# Mutations in a minibinder against a Streptosporangiales phosphatidylethanolamine-binding protein

A histidine flanked by prolines marks the site considered here on the target, a phosphatidylethanolamine-binding protein from Streptosporangiales. The minibinder has 70 residues, arranged in three helices and a short tail. All structures and effects described here come from computational prediction, and none is confirmed by experiment.

Target sequence: MTTQMELRSAAFDDHTLIPREYSHQAGDVSPPLEWSGVPDEAAELVLVCEDPDAPTGTFTHWLLAGIPPETEGVGPGEQPAEAVAGRNDYGSAGYGGPHPPAGDEPHRYFFRLLALSEPSDLAPGFSAADLDEAVEEKVMATGTLVGTYGR

Starting binder: SILEIIKKLIEIALEKHPDKKEELIYFLKNAKEKYEKLKKKNASEEELKKFLEGLVKTIIAFIEDGEFPG

Backbone model:
Amino acid sequence: MTTQMELRSAAFDDHTLIPREYSHQAGDVSPPLEWSGVPDEAAELVLVCEDPDAPTGTFTHWLLAGIPPETEGVGPGEQPAEAVAGRNDYGSAGYGGPHPPAGDEPHRYFFRLLALSEPSDLAPGFSAADLDEAVEEKVMATGTLVGTYGR
Amino acid sequence: SILEIIKKLIEIALEKHPDKKEELIYFLKNAKEKYEKLKKKNASEEELKKFLEGLVKTIIAFIEDGEFPG
């Protein structure tokens, strides 16, 4: 049974527009995030951002693992020192902002926080597939925040 | 064929954005992996065609501004 965590941003409300300053065109600065409800037993937090509306299927914008379970959020463009960044679908480590095709309806960007019952042991540069495998059977709590963005 | 269209679009992308060659190669490797996974899972001909059409849209968008849509 998976517990619900709360995931929020000071920059936008759930299912509302992500400010342009966090977009790919504006320089790939990650939005501020804050969360609560992390289970006491959690060994690690994982943070991801994905766009399922992209033309070739889900586009991975952010893979961040190794976040200490006592962490309560991140500021704009911040990565915890202990955290390990995976490779996003732009080919870079860390956060890459929204860049939906011009003229599309706004895309949805799913920010997800996962609390793991045991360490993932992910190495820098890990892929989304590596993440899926590493977290299997370990997720004890989740939180979701959805932002939108269009150009 | 759609594959011939994709090949031509890749050539145009490399000509227009030579400074983005490594990014394009990385994207194409990921797209190939996604396509092969669909084939291994016995995706229908329609699902495979839809994927390739999305790839065409993606490469066209890349040609226009040098960035992958996502």

On binder helix 2, Y26 rests against target R87 and G91, and K34 hydrogen-bonds to the backbone of target T58. On helix 3, F51 and L55 meet target T56, K57 pairs with target D104, and D65 reaches target H99 and R151. In the tail, E67, P69 and G70 together engage target H24, H99, P101 and Y109.

Each design is built from and compared with the reference, the best binder up to that point. All mutations are in the binder.

## 1. Positions 3 and 23

L to K at position 3 and E to N at position 23 are together computed to be positive for binding relative to the starting binder. Position 3 has no stable target contact in either form. E23 grazes target Y90, and the shorter, neutral N23 grazes G91 as well. Binder F27 and F68 now settle against target F59, which may explain the gain, although neither mutation is isolated. This design becomes the reference.

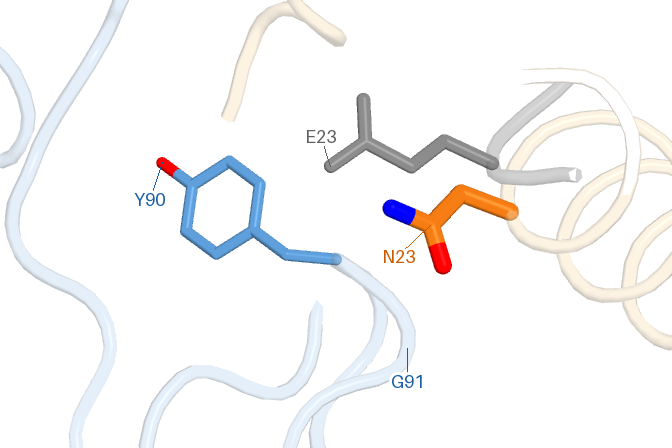
E to N at position 23, with the old side chain gray, the new one orange, and target Y90 and G91 blue. These views use one predicted model apiece and draw its polar contacts as dashes; some don't hold up in repeat predictions, and the text doesn't count them.

## 2. Positions 26 and 70

In short, Y to Q at position 26 with G to H at position 70 gives far worse predicted binding. In the reference, Y26 lies against target R87 and G91, while the G70 backbone hydrogen-bonds to target H99 and Y109. The mutant cannot be placed reliably on the target. Losing the ring or crowding the tail could each be responsible.

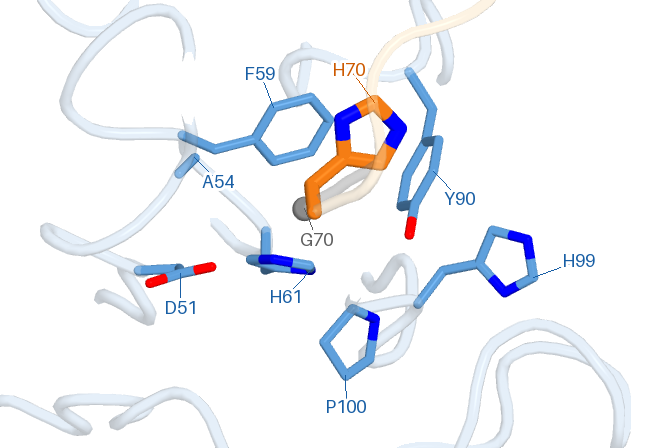
G to H at position 70, with target F59, H61, Y90 and H99.

## 3. Position 54

Once G to E at position 54 is introduced, the design becomes a weaker binder in the prediction. G54 only brushes target P55 and T56. Glutamate makes fuller contact with P55, but binder K57 loses its packing against target P55 and P101, and binder F27 leaves target F59. The added side chain may displace more useful contacts than it supplies.

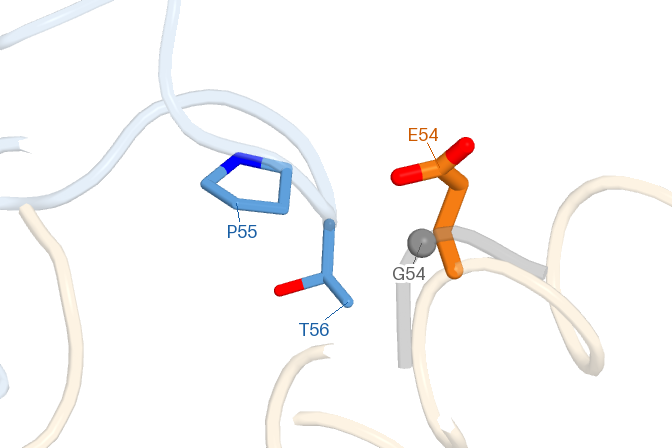
G to E at position 54, with target P55 and T56.

## 4. Positions 26, 54 and 57

The complex bearing Y to R at position 26, G to I at position 54 and K to R at position 57 is predicted to be far looser than the reference complex. R26 puts a positive charge near target R87, where a ring previously rested. I54 meets target P55, but R57 keeps neither lysine's proline contacts nor its salt bridge to target D104. Binder F27 shifts from target F59 to T56, and binder K34 and L55 lose their contacts. Repulsion and the broken salt bridge plausibly both contribute.

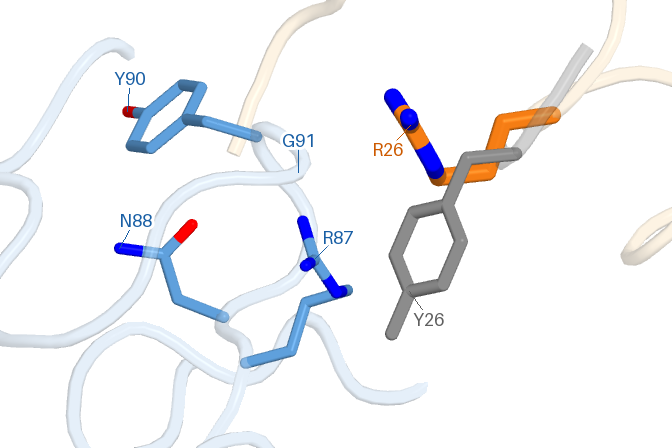
Y to R at position 26, with target R87, N88, Y90 and G91.

## 5. Position 51

Under F to E at position 51, predicted affinity for the target goes down. Phenylalanine covers target T56, whereas glutamate hardly reaches it. Binder T58 gains contact with that threonine, but binder F27, K34 and L55 all lose theirs with the target. A carboxylate appears to be a poor substitute for the nonpolar ring.

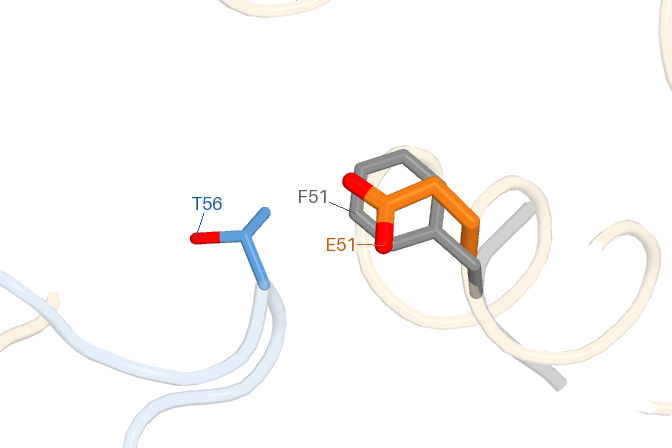
F to E at position 51, with target T56.

## 6. Positions 26 and 51

If Y to K at position 26 and F to E at position 51 are made, binding is expected to be far poorer. Charges replace the rings that met target R87, G91 and T56, and no dependable binding geometry emerges. The decline exceeds that of design 5, suggesting an added cost from K26, perhaps through repulsion by target R87.

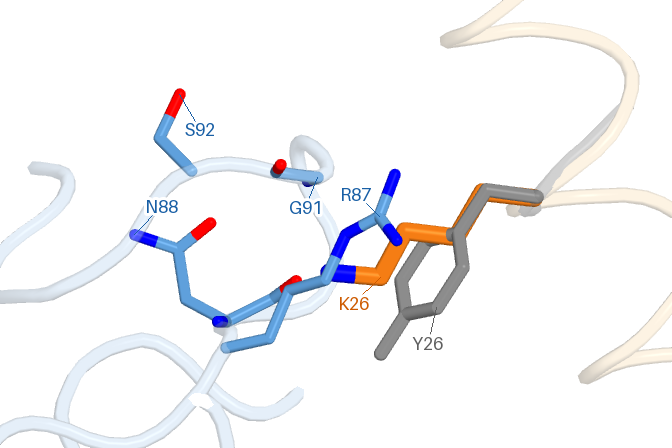
Y to K at position 26, overlaid on the earlier design's pose, with target R87, N88, G91 and S92.

## 7. Positions 26, 51, 58 and 70

Y to R at position 26, F to E at position 51, T to V at position 58 and G to N at position 70 are computed to be strongly negative for binding. The set removes two interface rings, alters a marginal contact with target P55 and T56, and adds a side chain where the tail meets target H99. The resulting placement is uncertain, so the individual effects cannot be read.

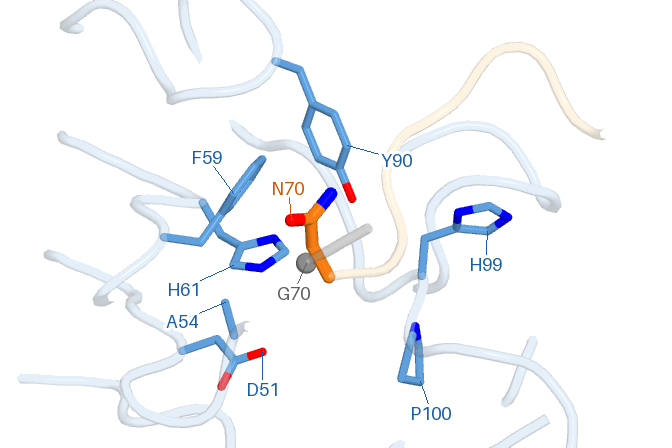
G to N at position 70, with target D51, H61, Y90 and H99.

## 8. Positions 27, 67, 68 and 70

In brief, F to Y at positions 27 and 68, E to R at position 67 and G to Y at position 70 give much worse predicted binding. Both phenylalanines previously touched target F59, E67 hydrogen-bonded to target H24, and G70 held target H99 and Y109. With no trustworthy arrangement for the mutant, added hydroxyls, charge reversal and terminal bulk all remain possible causes.

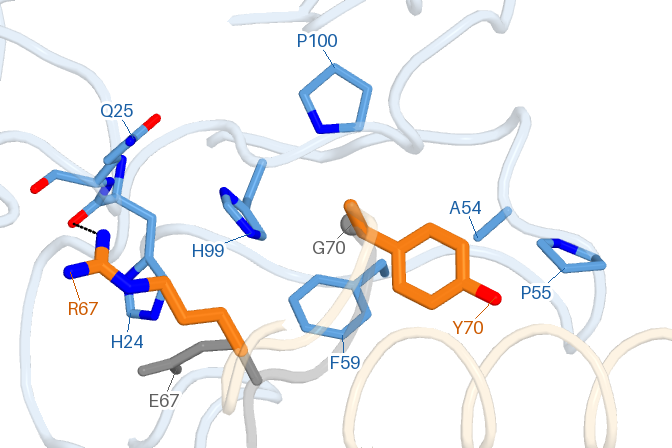
G to Y at position 70 and E to R at position 67, with target H24, F59 and H99.

## 9. Positions 51, 67 and 69

With F to S at position 51, E to D at position 67 and P to A at position 69 introduced, the modelled binder becomes much weaker. S51 gives up the contact with target T56. D67 keeps the hydrogen bond to target H24 but no longer lies against H99, while A69 still meets target P101. Binder F27 gains contact with target T56. Reduced packing and a more flexible tail may account for the loss.

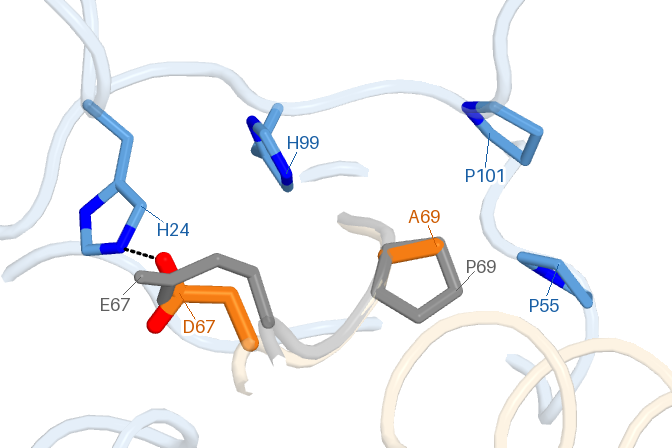
P to A at position 69 and E to D at position 67, with target H24, P55, H99 and P101.

## 10. Positions 26, 34 and 58

With Y to K at position 26, K to E at position 34 and T to A at position 58, the complex is expected to be far looser. K26 sits near the like-charged target R87. E34 cannot donate lysine's hydrogen bond to the backbone of target T58 and merely skims T56. Binder A58 has no lasting contact, and binder F27 leaves target F59. The cost may be shared among these changes.

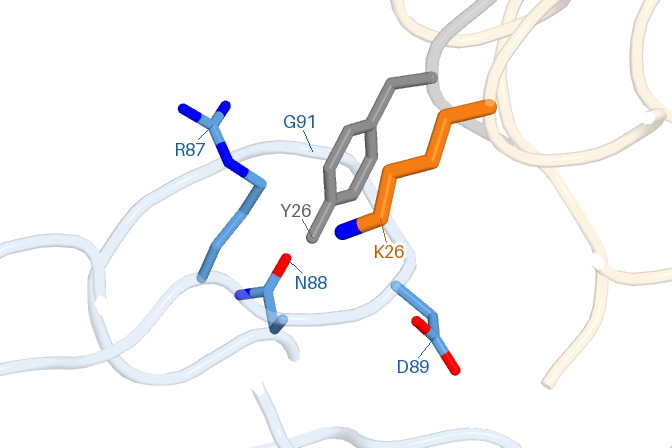
Y to K at position 26, with target R87, N88, D89 and G91.

## 11. Positions 26, 31 and 70

Under Y to K at position 26, A to R at position 31 and G to S at position 70, computed affinity falls sharply. A31, on helix 2, has no stable target contact, whereas Y26 and G70 engage the target loops carrying R87 and H99. The mutant's position on the target is unresolved, so whether a small serine alone would fit at the terminus remains open.

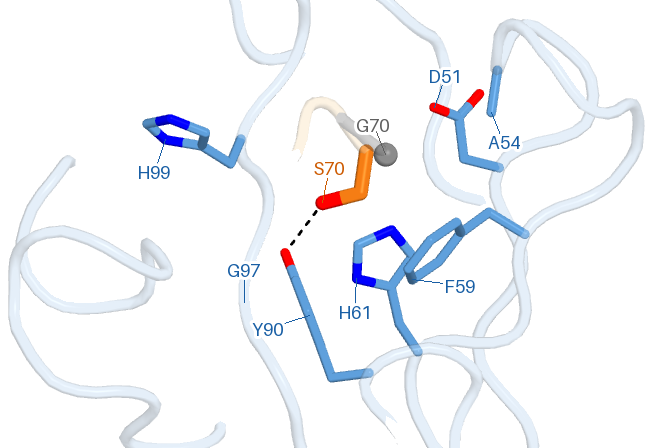
G to S at position 70, with target F59, H61, G97 and H99.

## 12. Positions 15, 17, 18 and 56

If E to K at position 15, H to R at position 17, P to G at position 18 and V to I at position 56 are made, predicted binding is comparable. None of these positions holds a target contact before or after, consistent with the neutral result. Design 1 remains the reference.

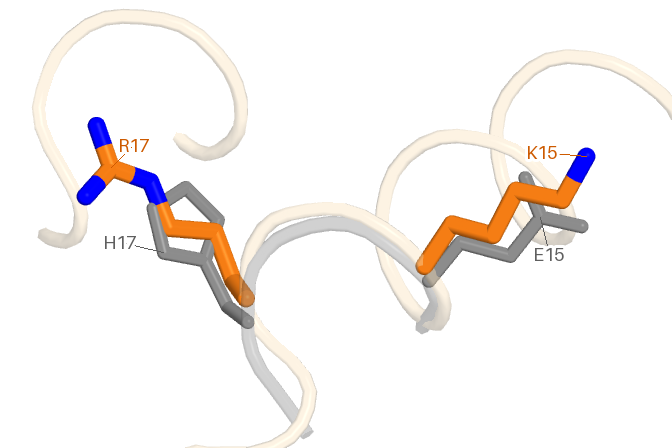
E to K at position 15 and H to R at position 17, with no target residue near enough to draw.

## 13. Position 65

Against the reference, D to E at position 65 is computed to be positive for binding. In the reference, D65 pairs with target R151 but lacks the H99 hydrogen bond seen in the starting complex. E65 makes both interactions, probably because its extra methylene extends the carboxylate's reach. Although binder E67 loses its packing against target H99, this design becomes the reference.

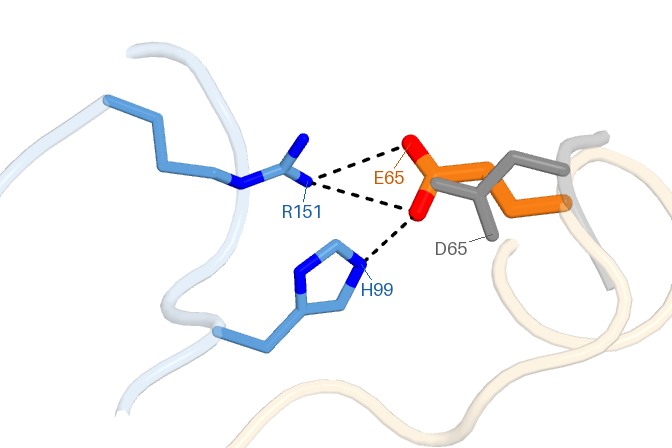
D to E at position 65, with target H99 and R151.

## 14. Positions 23, 30, 67 and 68

For N to Y at positions 23 and 30, E to N at position 67 and F to K at position 68, the prediction is far worse binding. In the current reference, N23 hydrogen-bonds to the backbone of target Y90, N30 to target D89 and E67 to target H24, while F68 lies against target F59 and Y90. The mutant has no reliably modelled placement. Disrupted hydrogen bonds and a charge facing aromatic rings are plausible causes.

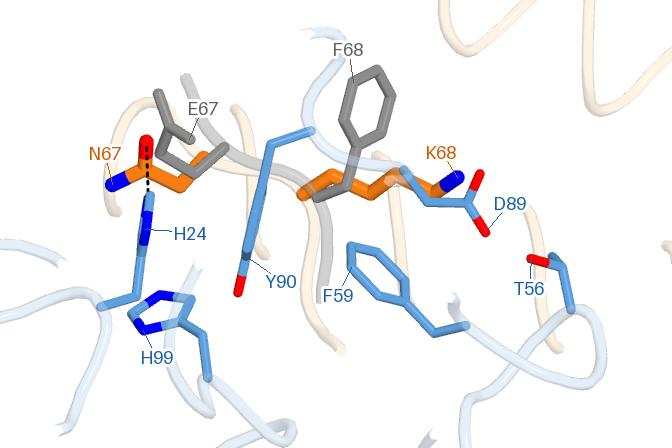
F to K at position 68 and E to N at position 67, with target H24, F59, Y90 and H99.

## 15. Position 26

Once Y to D at position 26 is introduced, the binder is predicted to become weaker. Aspartate replaces ring packing against target R87 with a salt bridge, yet binder N23, F27 and N30 lose their interactions with target Y90, F59 and D89, respectively. Charge complementarity apparently cannot replace the ring, which may also support its neighbors on helix 2.

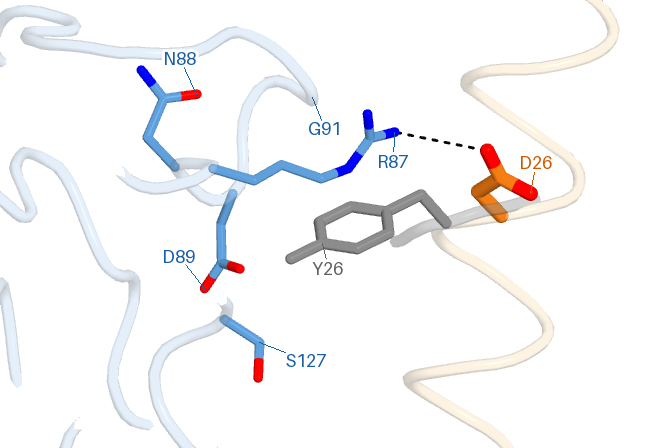
Y to D at position 26, with target R87, N88, D89 and G91.

## 16. Positions 58, 61 and 68

The complex bearing T to V at position 58, A to M at position 61 and F to I at position 68 is predicted to be tighter. V58 turns a glancing contact into packing against target P55, and M61 reaches target P101, which alanine did not. I68 retains target F59 but releases Y90. Nonpolar coverage of the two prolines may explain the gain, though no mutation is isolated. All three enter the reference.

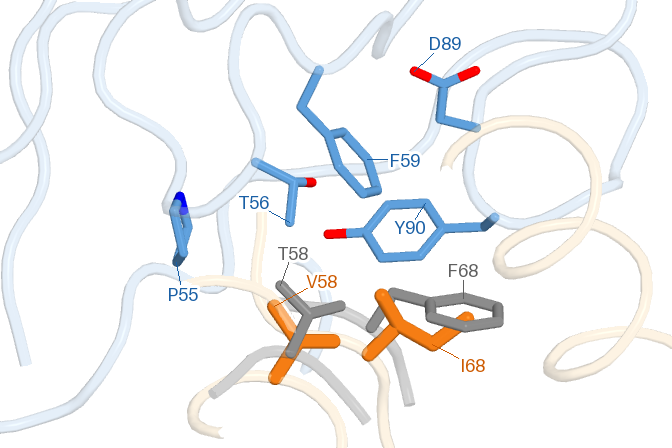
F to I at position 68 and T to V at position 58, with target P55, T56, F59 and Y90.

## 17. Positions 19, 25, 42 and 61

Under D to E at position 19, I to E at position 25, N to G at position 42 and M to I at position 61, predicted affinity goes up. The first three positions have no stable target contact, and I61 meets target P101 as methionine did. The contacts do not explain the improvement. All four mutations are retained.

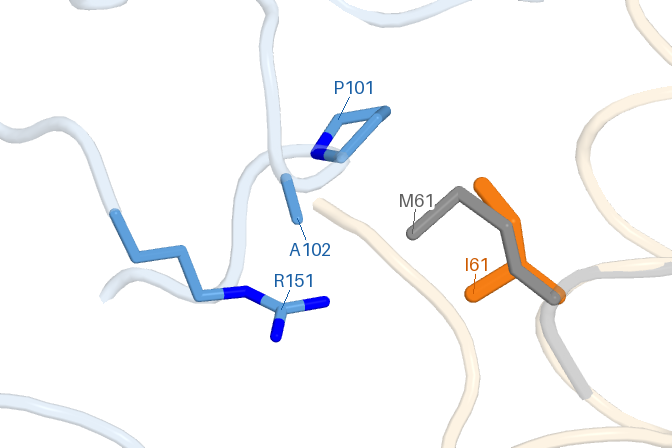
M to I at position 61, with target P101, A102 and R151.

## The resulting binder and what the predictions favor

Design 17 is the best overall, accumulating the mutations of designs 1, 13, 16 and 17. Its interface is modelled with confidence, and its predicted binding is far better than that of the starting binder.

Final sequence: SIKEIIKKLIEIALEKHPEKKENLEYFLKNAKEKYEKLKKKGASEEELKKFLEGLVKVIIIFIEEGEIPG

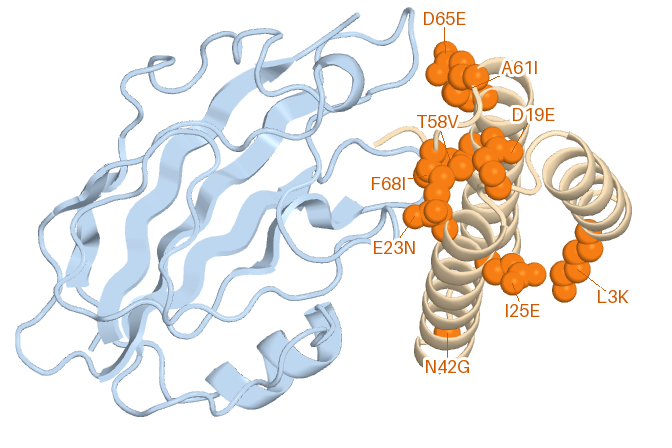
The whole final complex, with the target pale blue, the binder pale orange, and side chains that differ from the start as orange spheres.

The predictions favor aromatic rings at binder positions 26 and 51, against target R87 and T56 respectively, and glutamate at position 65, spanning target H99 and R151. They also prefer glycine to glutamate at position 54. Each of these preferences is supported by a single mutation.

Combined mutations and modelled contacts suggest the rest. Nonpolar side chains suit binder positions 27 and 68 against target F59, 55 against target T56, 58 against target P55, and 61 and 69 against target P101. Binder N23, N30, K34 and E67 supply hydrogen bonds, K57 pairs with target D104, and the terminal G70 offers its backbone to target H99 and Y109.

The predictions disfavor charge at position 26, even a complementary one, and small or acidic replacements for F51. A side chain at position 70 also appears best avoided, although it is only ever tested alongside other mutations.